Minibinder variants against a Lon N-terminal domain-containing protein

The target is a Lon N-terminal domain-containing protein from Actinomycetota.

Target sequence: MRELPMFPLGSVLFPHMVLPLHVFEPRYRALVQDVLDGDGEFGVVLISRGHEVGGGDVRTDVGTVARVIQAEPLDEDRWFVIAVGTRRIRVEGWLPDDPYPRAEVADLDDDPVGPEIDEHLARLGPQLRRVLALQAELGQDNVPATFEFTEDPAVAGWQAAVLSPLTPYDAQQVLVTGDPVARLELVAELLSDAEETLRLQLQQEG

Starting binder: GMTFKAAFKYLLVLLAKAESGEMSKEEVEELLEFVKRLEKRMGNKKEDHPQYGPIKAKVFFETFQDALEKLIEKF

Predicted starting complex, target first:
């Protein structure tokens, strides 16, 4: 368990995926400086506007460590940062801001990847390609439908998730799922919902 | 033509693949040249991003080029 600077965001960062940030708030400029002077890492959690308990803003407690790969000062007051997701974390406790959010975190390991994951990826690929094609027909441009997954099936699962049209809530549910096969099954279910919605939209425009 | 929004998302995924070590040096060099061509075509556009505000596309493309150039040096 360790202390980590935290950057709560309105979106989910997946392991192995890239996060661009335009940083202009004084507290988050301080975060960038401290991260660059340190080990290059900060944590990302989704800002929940969830309200089941009737309170204010709630942050999710599973997130991802981001590692800065490039940081460009735009002027005296702004940064553009590109970071990559590395590993999932659980927030064990929030610390007082100083001046940015900080938390004690513990790493979350994935379950081992079994051989059945290749069969799930083989079925998921065509499903995702259909969704990409429907998005293109509707002018909702995404990556080309010819996109090729990586050979590492655990990473391919995160690639499929980032390319899927997920709400932040659904993306968070994918992130918290520690079993890579169960994660792909969830993405497949969400893609089926997206495909149905996109086909209805095409009927209404056609 | 590819829109800036589509190019942005596509390049984020490709950069992630390059950073994971899944591209050869030649593939990273090809990606760098692709980014340079996109910058020439659309670098002067100003785009609003819902998560982090407006940036010029030039800033995005230049930052990507710098990241890829650093990666090429590691081969």
């Amino acid at each position: 368990m360790r202390e980590l600077p935290m950057f709560p965001l309105g979106s989910v960062l997946f392991p192995h995926m890239v996060l661009p940030l335009h940083v202009f708030e004084p507290r988050y400029r301080a975060l960038v400086q401290d991260v660059l002077d340190g080990d290059g890492e900060f944590g990302v959690v989704l800002i929940s506007r969830g309200h089941e308990v009737g309170g204010g803003d709630v942050r999710t407690d599973v997130g991802t460590v981001a590692r800065v790969i490039q940081a460009e000062p735009l002027d005296e007051d702004r940064w553009f940062v590109i970071a990559v997701g590395t590993r999932r974390i659980r927030v064990e406790g929030w610390l007082p801001d100083d001046p940015y959010p900080r938390a004690e975190v513990a790493d979350l390991d994935d379950d081992p990847v079994g051989p059945e994951i290749d069969e799930h990826l083989a079925r998921l690929g065509p499903q995702l390609r259909r969704v990409l094609a429907l998005q293109a027909e509707l002018g909702q441009d995404n990556v080309p439908a010819t996109f090729e997954f990586t050979e590492d099936p655990a990473v391919a699962g995160w690639q499929a998730a980032v390319l899927s049209p997920l709400t932040p809530y659904d993306a968070q549910q994918v992130l918290v799922t520690g079993d890579p096969v169960a994660r792909l099954e969830l993405v497949a279910e969400l893609l089926s919902d997206a495909e149905e919605t996109l086909r209805l939209q095409l009927q209404q425009e056609g | 033509g590819m829109t800036f929004k589509a190019a942005f998302k596509y390049l984020l995924v490709l950069l992630a693949k390059a950073e994971s070590g899944e591209m050869s040096k030649e593939e990273v060099e090809e990606l760098l040249e692709f980014v340079k061509r996109l910058e020439k075509r659309m670098g002067n556009k100003k785009e609003d991003h819902p998560q982090y505000g407006p940036i010029k596309a030039k800033v995005f493309f230049e930052t990507f080029q710098d990241a890829l150039e650093k990666l090429i040096e590691k081969f």

All structures and binding outcomes here come from computation rather than experiment.

Trial 1 takes the starting binder as the baseline and makes p.Thr63Asp in helix 3, where threonine rests against target Gln70, Glu72, Phe80 and Ile82. The prediction is that binding goes down. The binder shifts, and its Asp63 hydrogen-bonds to target His22, keeping only Phe80 of the old partners. A carboxylate probably sits poorly between hydrophobic side chains and the acidic Glu72.

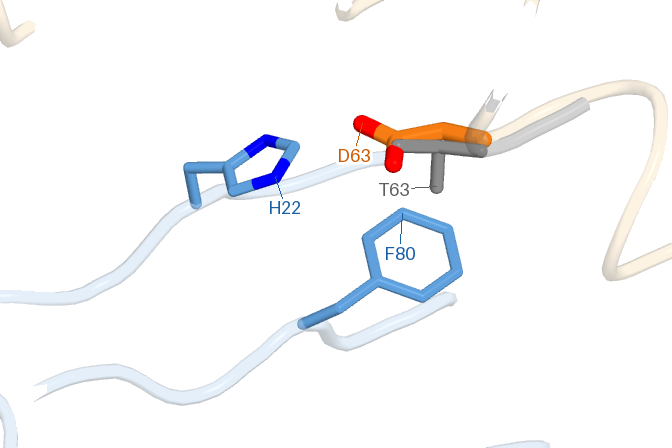
The p.Thr63Asp site, with the old binder laid onto the new pose, the old side chain gray, the new one orange, and target His22 and Phe80 blue. Throughout, dashed lines are the polar contacts of just the one model drawn; the discussion ignores those that don't recur across predictions.

Trial 2 makes p.Leu12Tyr in helix 1, replacing a leucine that lies on target Val18 and Pro20. With this mutation, the binder's predicted hold loosens sharply. No reliable bound arrangement emerges, and a likely reason is that the ring is too large for the space.

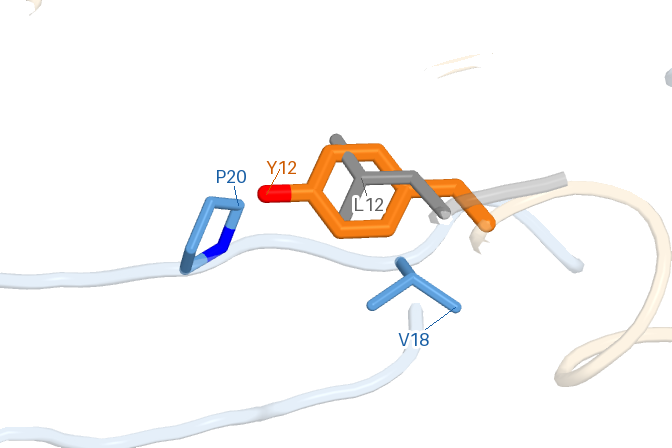
The p.Leu12Tyr site with target Val18 and Pro20.

Trial 3, p.Ile55Ser, changes a binder loop residue that touches target His22 and Phe80. For this variant, predicted affinity holds about steady, and the baseline stays. Serine makes no lasting contact and binder Tyr52 loses interactions, but helix 1 picks up target Val18, Asp141 and Val143, which may compensate.

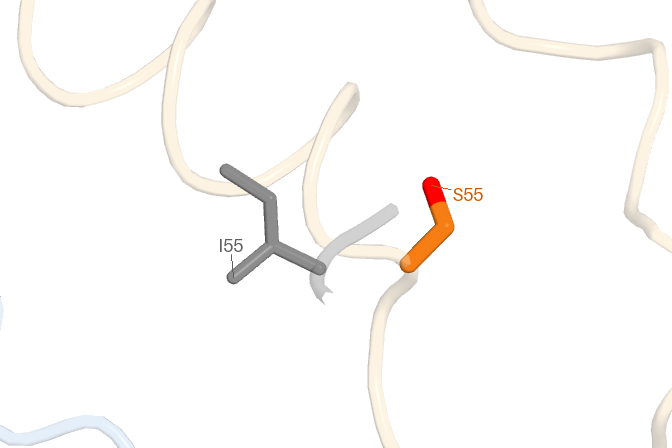
The p.Ile55Ser site, with the old binder laid onto the new pose and no target residue near enough to draw.

Trial 4 pairs p.Thr63Glu with p.Ala67Asp in helix 3. The threonine sits on the target strands around Glu72 and Phe80, while the alanine grazes target Gln70. Versus the baseline, the pair is predicted to bind far worse. The binder cannot be placed with confidence. Added negative charge near target Glu72 is a plausible cause, though neither mutation can be blamed alone.

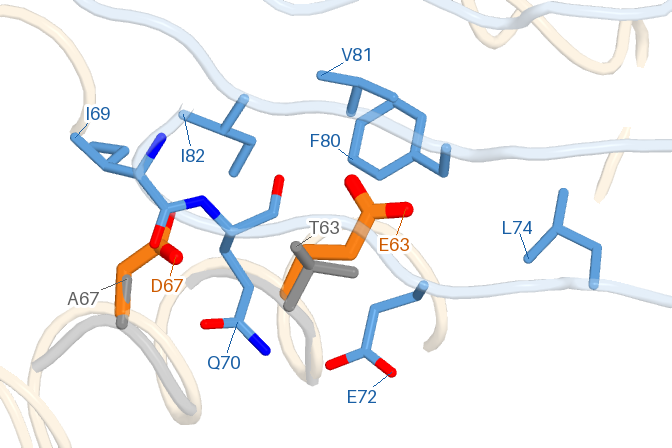
The p.Thr63Glu and p.Ala67Asp variant laid onto the earlier pose, with target Ile69, Gln70, Glu72, Phe80 and Ile82.

Trial 5 makes p.Ala16Thr in helix 1, where alanine touches target Met17. The mutation is expected to impair binding. Threonine instead meets target His16 and hydrogen-bonds to its backbone. The branched side chain may fit less well despite that bond.

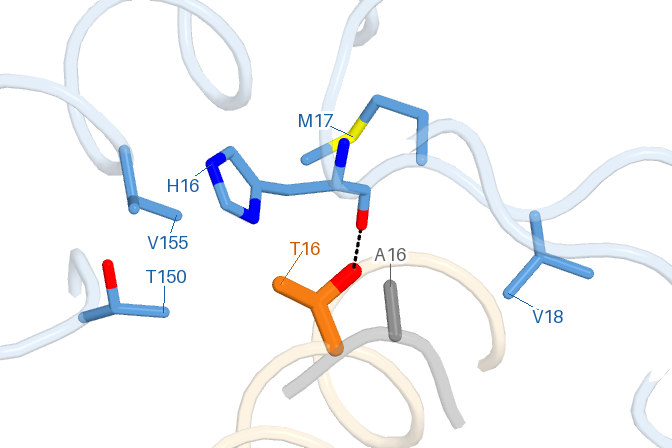
The p.Ala16Thr site with target His16, Met17, Val18, Thr150 and Val155.

Trial 6, p.Thr63Tyr, returns to the binder threonine among target Gln70, Glu72, Phe80 and Ile82. Relative to the baseline, computed binding deteriorates greatly. There is no dependable complex to inspect, but the results at this position suggest that it tolerates neither bulk nor negative charge.

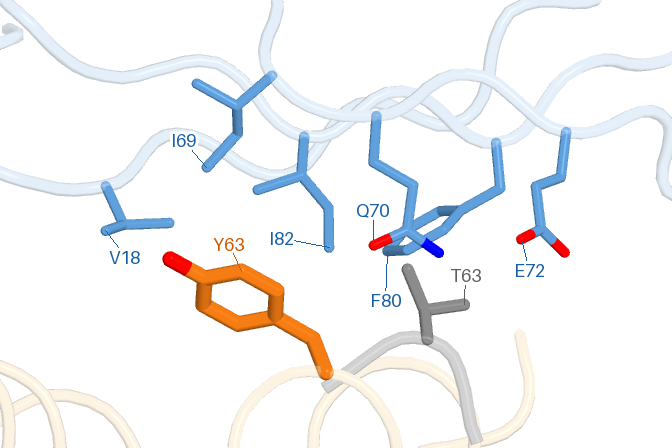
The p.Thr63Tyr site with target Val18, Ile69, Gln70, Glu72, Phe80 and Ile82.

Trial 7 makes p.Leu15Ser in helix 1, where leucine contacts target Val18 and Ile69. Here the prediction is that binding falls steeply. The binder finds no well-defined placement, perhaps because a small polar side chain leaves this hydrophobic patch uncovered or supports the helix less well.

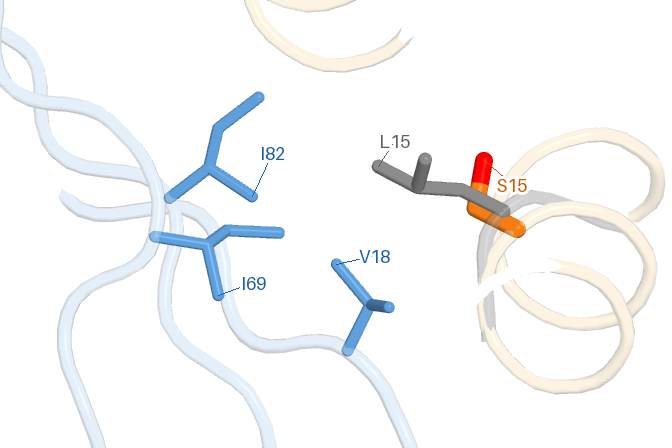
The p.Leu15Ser site with target Val18, Ile69 and Ile82.

Trial 8 combines p.Leu12Ser and p.Ala67Val. The leucine lies on target Val18 and Pro20, and the alanine only just reaches target Gln70. With both mutations, the modelled hold tightens greatly, and this variant becomes the baseline. Binder Ser12 fits against target Met17 and Val18 and hydrogen-bonds to the Val18 backbone, while binder Val67 covers target Ile69 and Gln70. Binder Lys17 and Glu22 gain hydrogen bonds to the target backbone at Phe149 and Glu151, although binder Leu15 loses its close packing. Serine may let helix 1 settle against the strand while valine fills a gap, but their contributions cannot be separated.

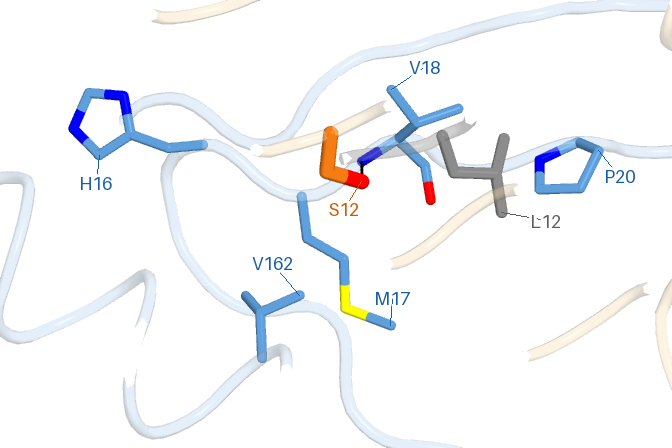
The p.Leu12Ser site with target His16, Met17, Val18, Pro20 and Val162.

Trial 9 makes p.Asp66Lys in helix 3, where aspartate lies near the similarly charged target Glu72. Predicted affinity improves, and the mutation joins the baseline. Lysine forms a salt bridge with that glutamate, so the gain probably comes from turning repulsion into attraction. Binder Lys9 also adds contacts with target Val162 and Leu163.

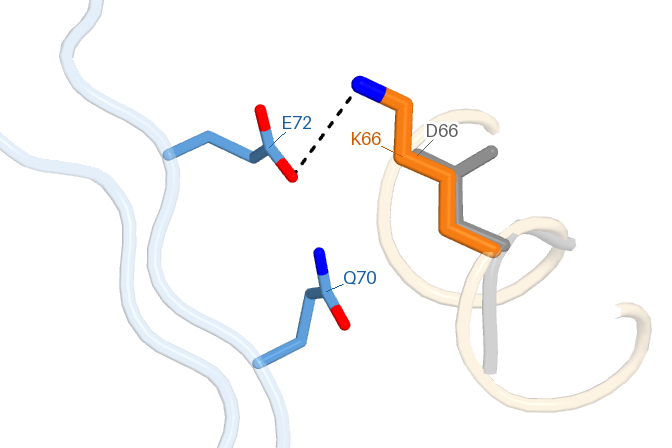
The p.Asp66Lys site with target Gln70 and Glu72.

Trial 10, p.His49Phe, replaces a binder loop histidine that has no consistent target partner. The variant is predicted to bind about as well as the baseline and is not kept. The new ring lies against target Pro20 and Phe80, but binder Phe4 leaves Pro20 and binder Lys9 loses hydrogen bonds to the target backbone. The gains and losses may cancel.

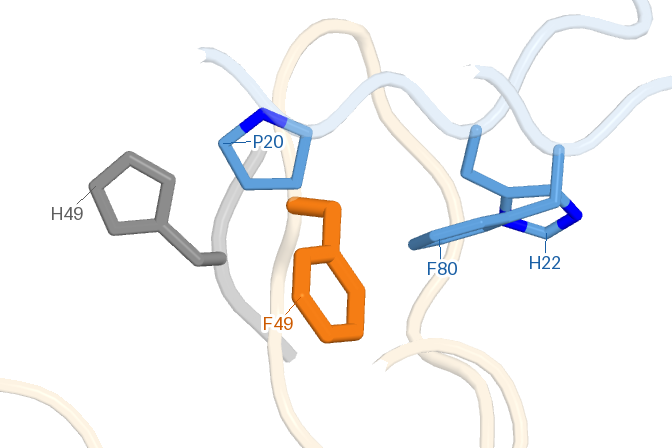
The p.His49Phe site with target Pro20, His22 and Phe80, the old binder laid onto the new pose.

Trial 11 brings together p.Leu15Val, p.Tyr52Phe and p.Lys66Met. In the baseline, the leucine brushes target Val18, Ile69 and Val84, the loop tyrosine rests on target Pro20, and the lysine pairs with target Glu72. The set is expected to impair binding severely. Valine touches target Val18, phenylalanine spreads over target Pro20, Leu21, His22 and Phe80, and methionine stays beside Glu72 without a salt bridge. Losing that charge pair and the hydrogen bond from binder Thr3 to target Asp141 may outweigh the added packing, though no single mutation is isolated.

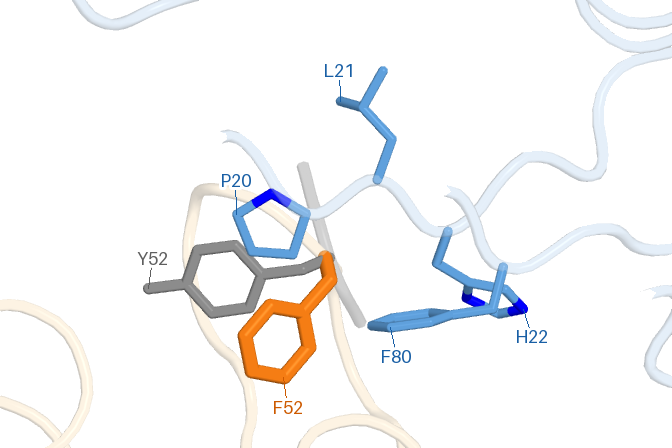
The p.Tyr52Phe site with target Pro20, Leu21, His22 and Phe80.

Trial 12 combines p.Phe8Asn in helix 1 with p.His49Phe and p.Tyr52Gly in the loop. The old phenylalanine and tyrosine both touch target Pro20, while the histidine has no regular contact. Relative to the baseline, predicted binding improves, and all three mutations are carried forward. Binder Asn8 hydrogen-bonds to the backbone of target Val18, binder Phe49 covers target Pro20 and Phe80, and the backbone of binder Gly52 bonds to target His22. Since p.His49Phe alone makes little difference, the gain seems to need at least one of the others, possibly because removing rings near Pro20 makes room for the new one.

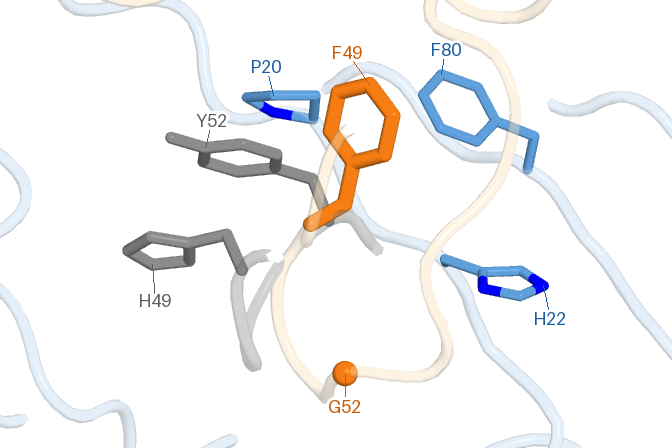
The p.Tyr52Gly and p.His49Phe sites with target Pro20, His22 and Phe80, the old binder laid onto the new pose.

Trial 13 makes p.Ala6Gly and p.Asn8Val in helix 1. The alanine contacts target Asp141, Asn142 and Val143, and the asparagine bonds to the backbone of target Val18. Predicted binding is essentially flat, so the baseline stays. Glycine hardly reaches the target loop, and valine trades the hydrogen bond for hydrophobic contact with target Val18 and Pro20, suggesting that this bond is replaceable.

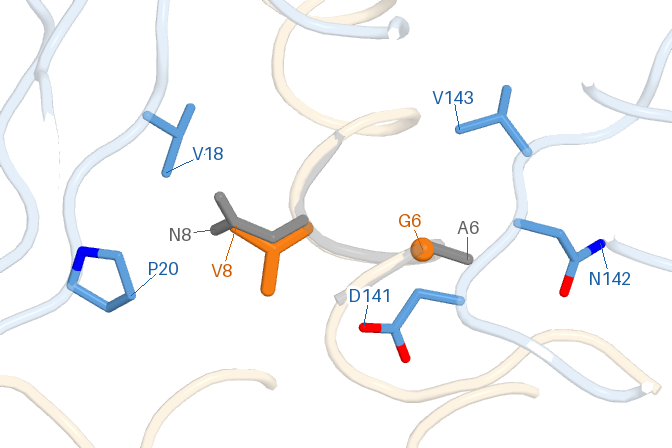
The p.Ala6Gly and p.Asn8Val sites with target Val18, Pro20, Asp141, Asn142 and Val143.

Trial 14 groups p.Thr3Ser, p.Asn8Val and p.Gly53Ser, at residues that hydrogen-bond to target Asp141, Val18 and His22, respectively. The modelled hold is about unchanged, and the set is not kept. Both loop serines preserve the existing bonds, and valine again lies on target Val18 and Pro20. Serine presumably suffices because it shares threonine's hydroxyl and because binder position 53 bonds through its backbone.

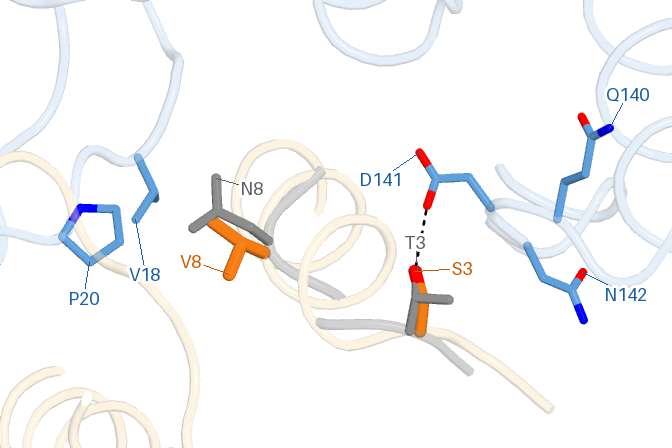
The p.Asn8Val and p.Thr3Ser sites with target Val18, Pro20, Gln140, Asp141 and Asn142.

Trial 15 makes p.Asn8Ile, p.Leu14Ala and p.Ile55Val. The asparagine bonds to target Val18, the helix 1 leucine has no stable target contact, and the isoleucine touches target His22 and Phe80. Computed affinity holds roughly steady, leaving the baseline in place. Binder Ile8 only skims the target, Ala14 stays out of contact, and Val55 keeps just target His22. The lost interactions appear to matter little.

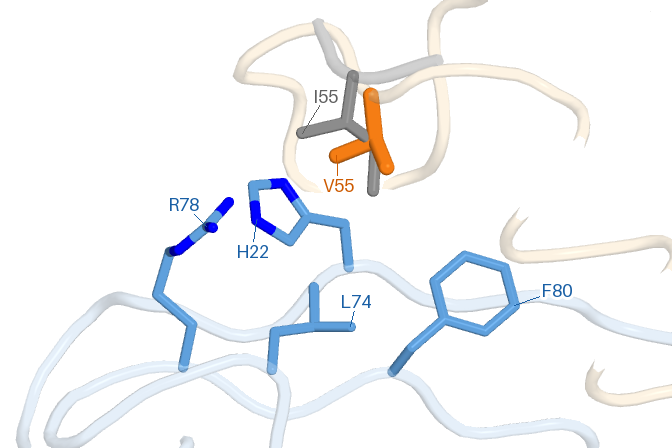
The p.Ile55Val site with target His22, Leu74, Arg78 and Phe80.

Trial 16 combines p.Ile55Leu, at the loop residue against target His22 and Phe80, with p.Leu71Ile and p.Lys74Ser, at helix 3 positions that do not regularly meet the target. Versus the baseline, the variant is predicted to bind about equally well and is not adopted. Binder Leu55 additionally reaches target Leu74, and the other two remain uninvolved. Binder Lys70 loses its bond to the backbone of target Ile69, perhaps offsetting the extra contact.

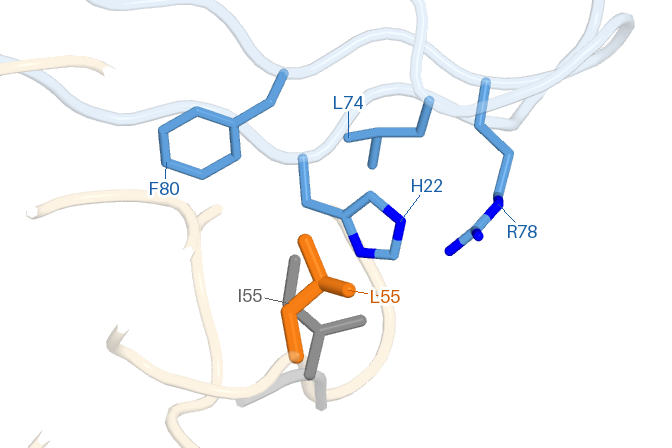
The p.Ile55Leu site with target His22, Leu74, Arg78 and Phe80.

The best design overall is the trial 12 variant, predicted to bind far better than the start. It carries p.Phe8Asn, p.Leu12Ser, p.His49Phe, p.Tyr52Gly, p.Asp66Lys and p.Ala67Val.

Final binder: GMTFKAANKYLSVLLAKAESGEMSKEEVEELLEFVKRLEKRMGNKKEDFPQGGPIKAKVFFETFQKVLEKLIEKF

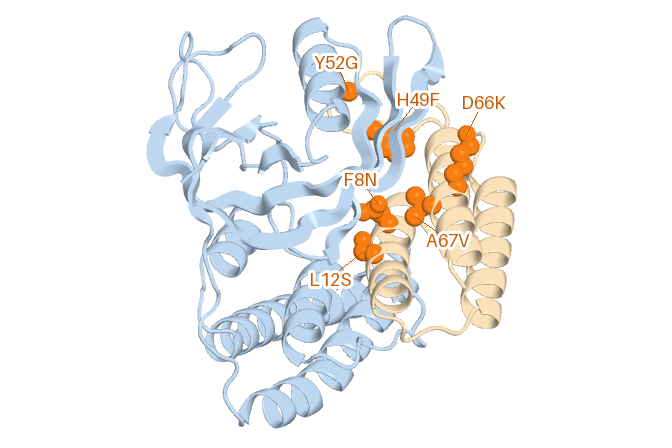
The whole final complex, with the target pale blue, the binder pale orange and the side chains that differ from the start as orange spheres.

The predictions favor a binder that covers the target's hydrophobic strand surface while hydrogen-bonding to its exposed backbone. In binder helix 3, that means a compact, uncharged Thr63, a positive Lys66 opposite target Glu72, and a hydrophobic Val67 against target Ile69. In helix 1, they favor a small Ala16 and a small, polar Ser12 at the backbone of target Val18, although Ser12 is supported only together with Val67. In the binder loop, they favor an aromatic Phe49 over target Pro20 and Phe80 when accompanied by Gly52 and Asn8.

Binder positions 8 and 55 accept several side chains with little predicted change, whereas Leu15 is best retained. The predictions argue against large rings at binder positions 12 and 63, acidic residues on the helix 3 face near target Glu72, and treating extra contacts alone as a sign of a better design.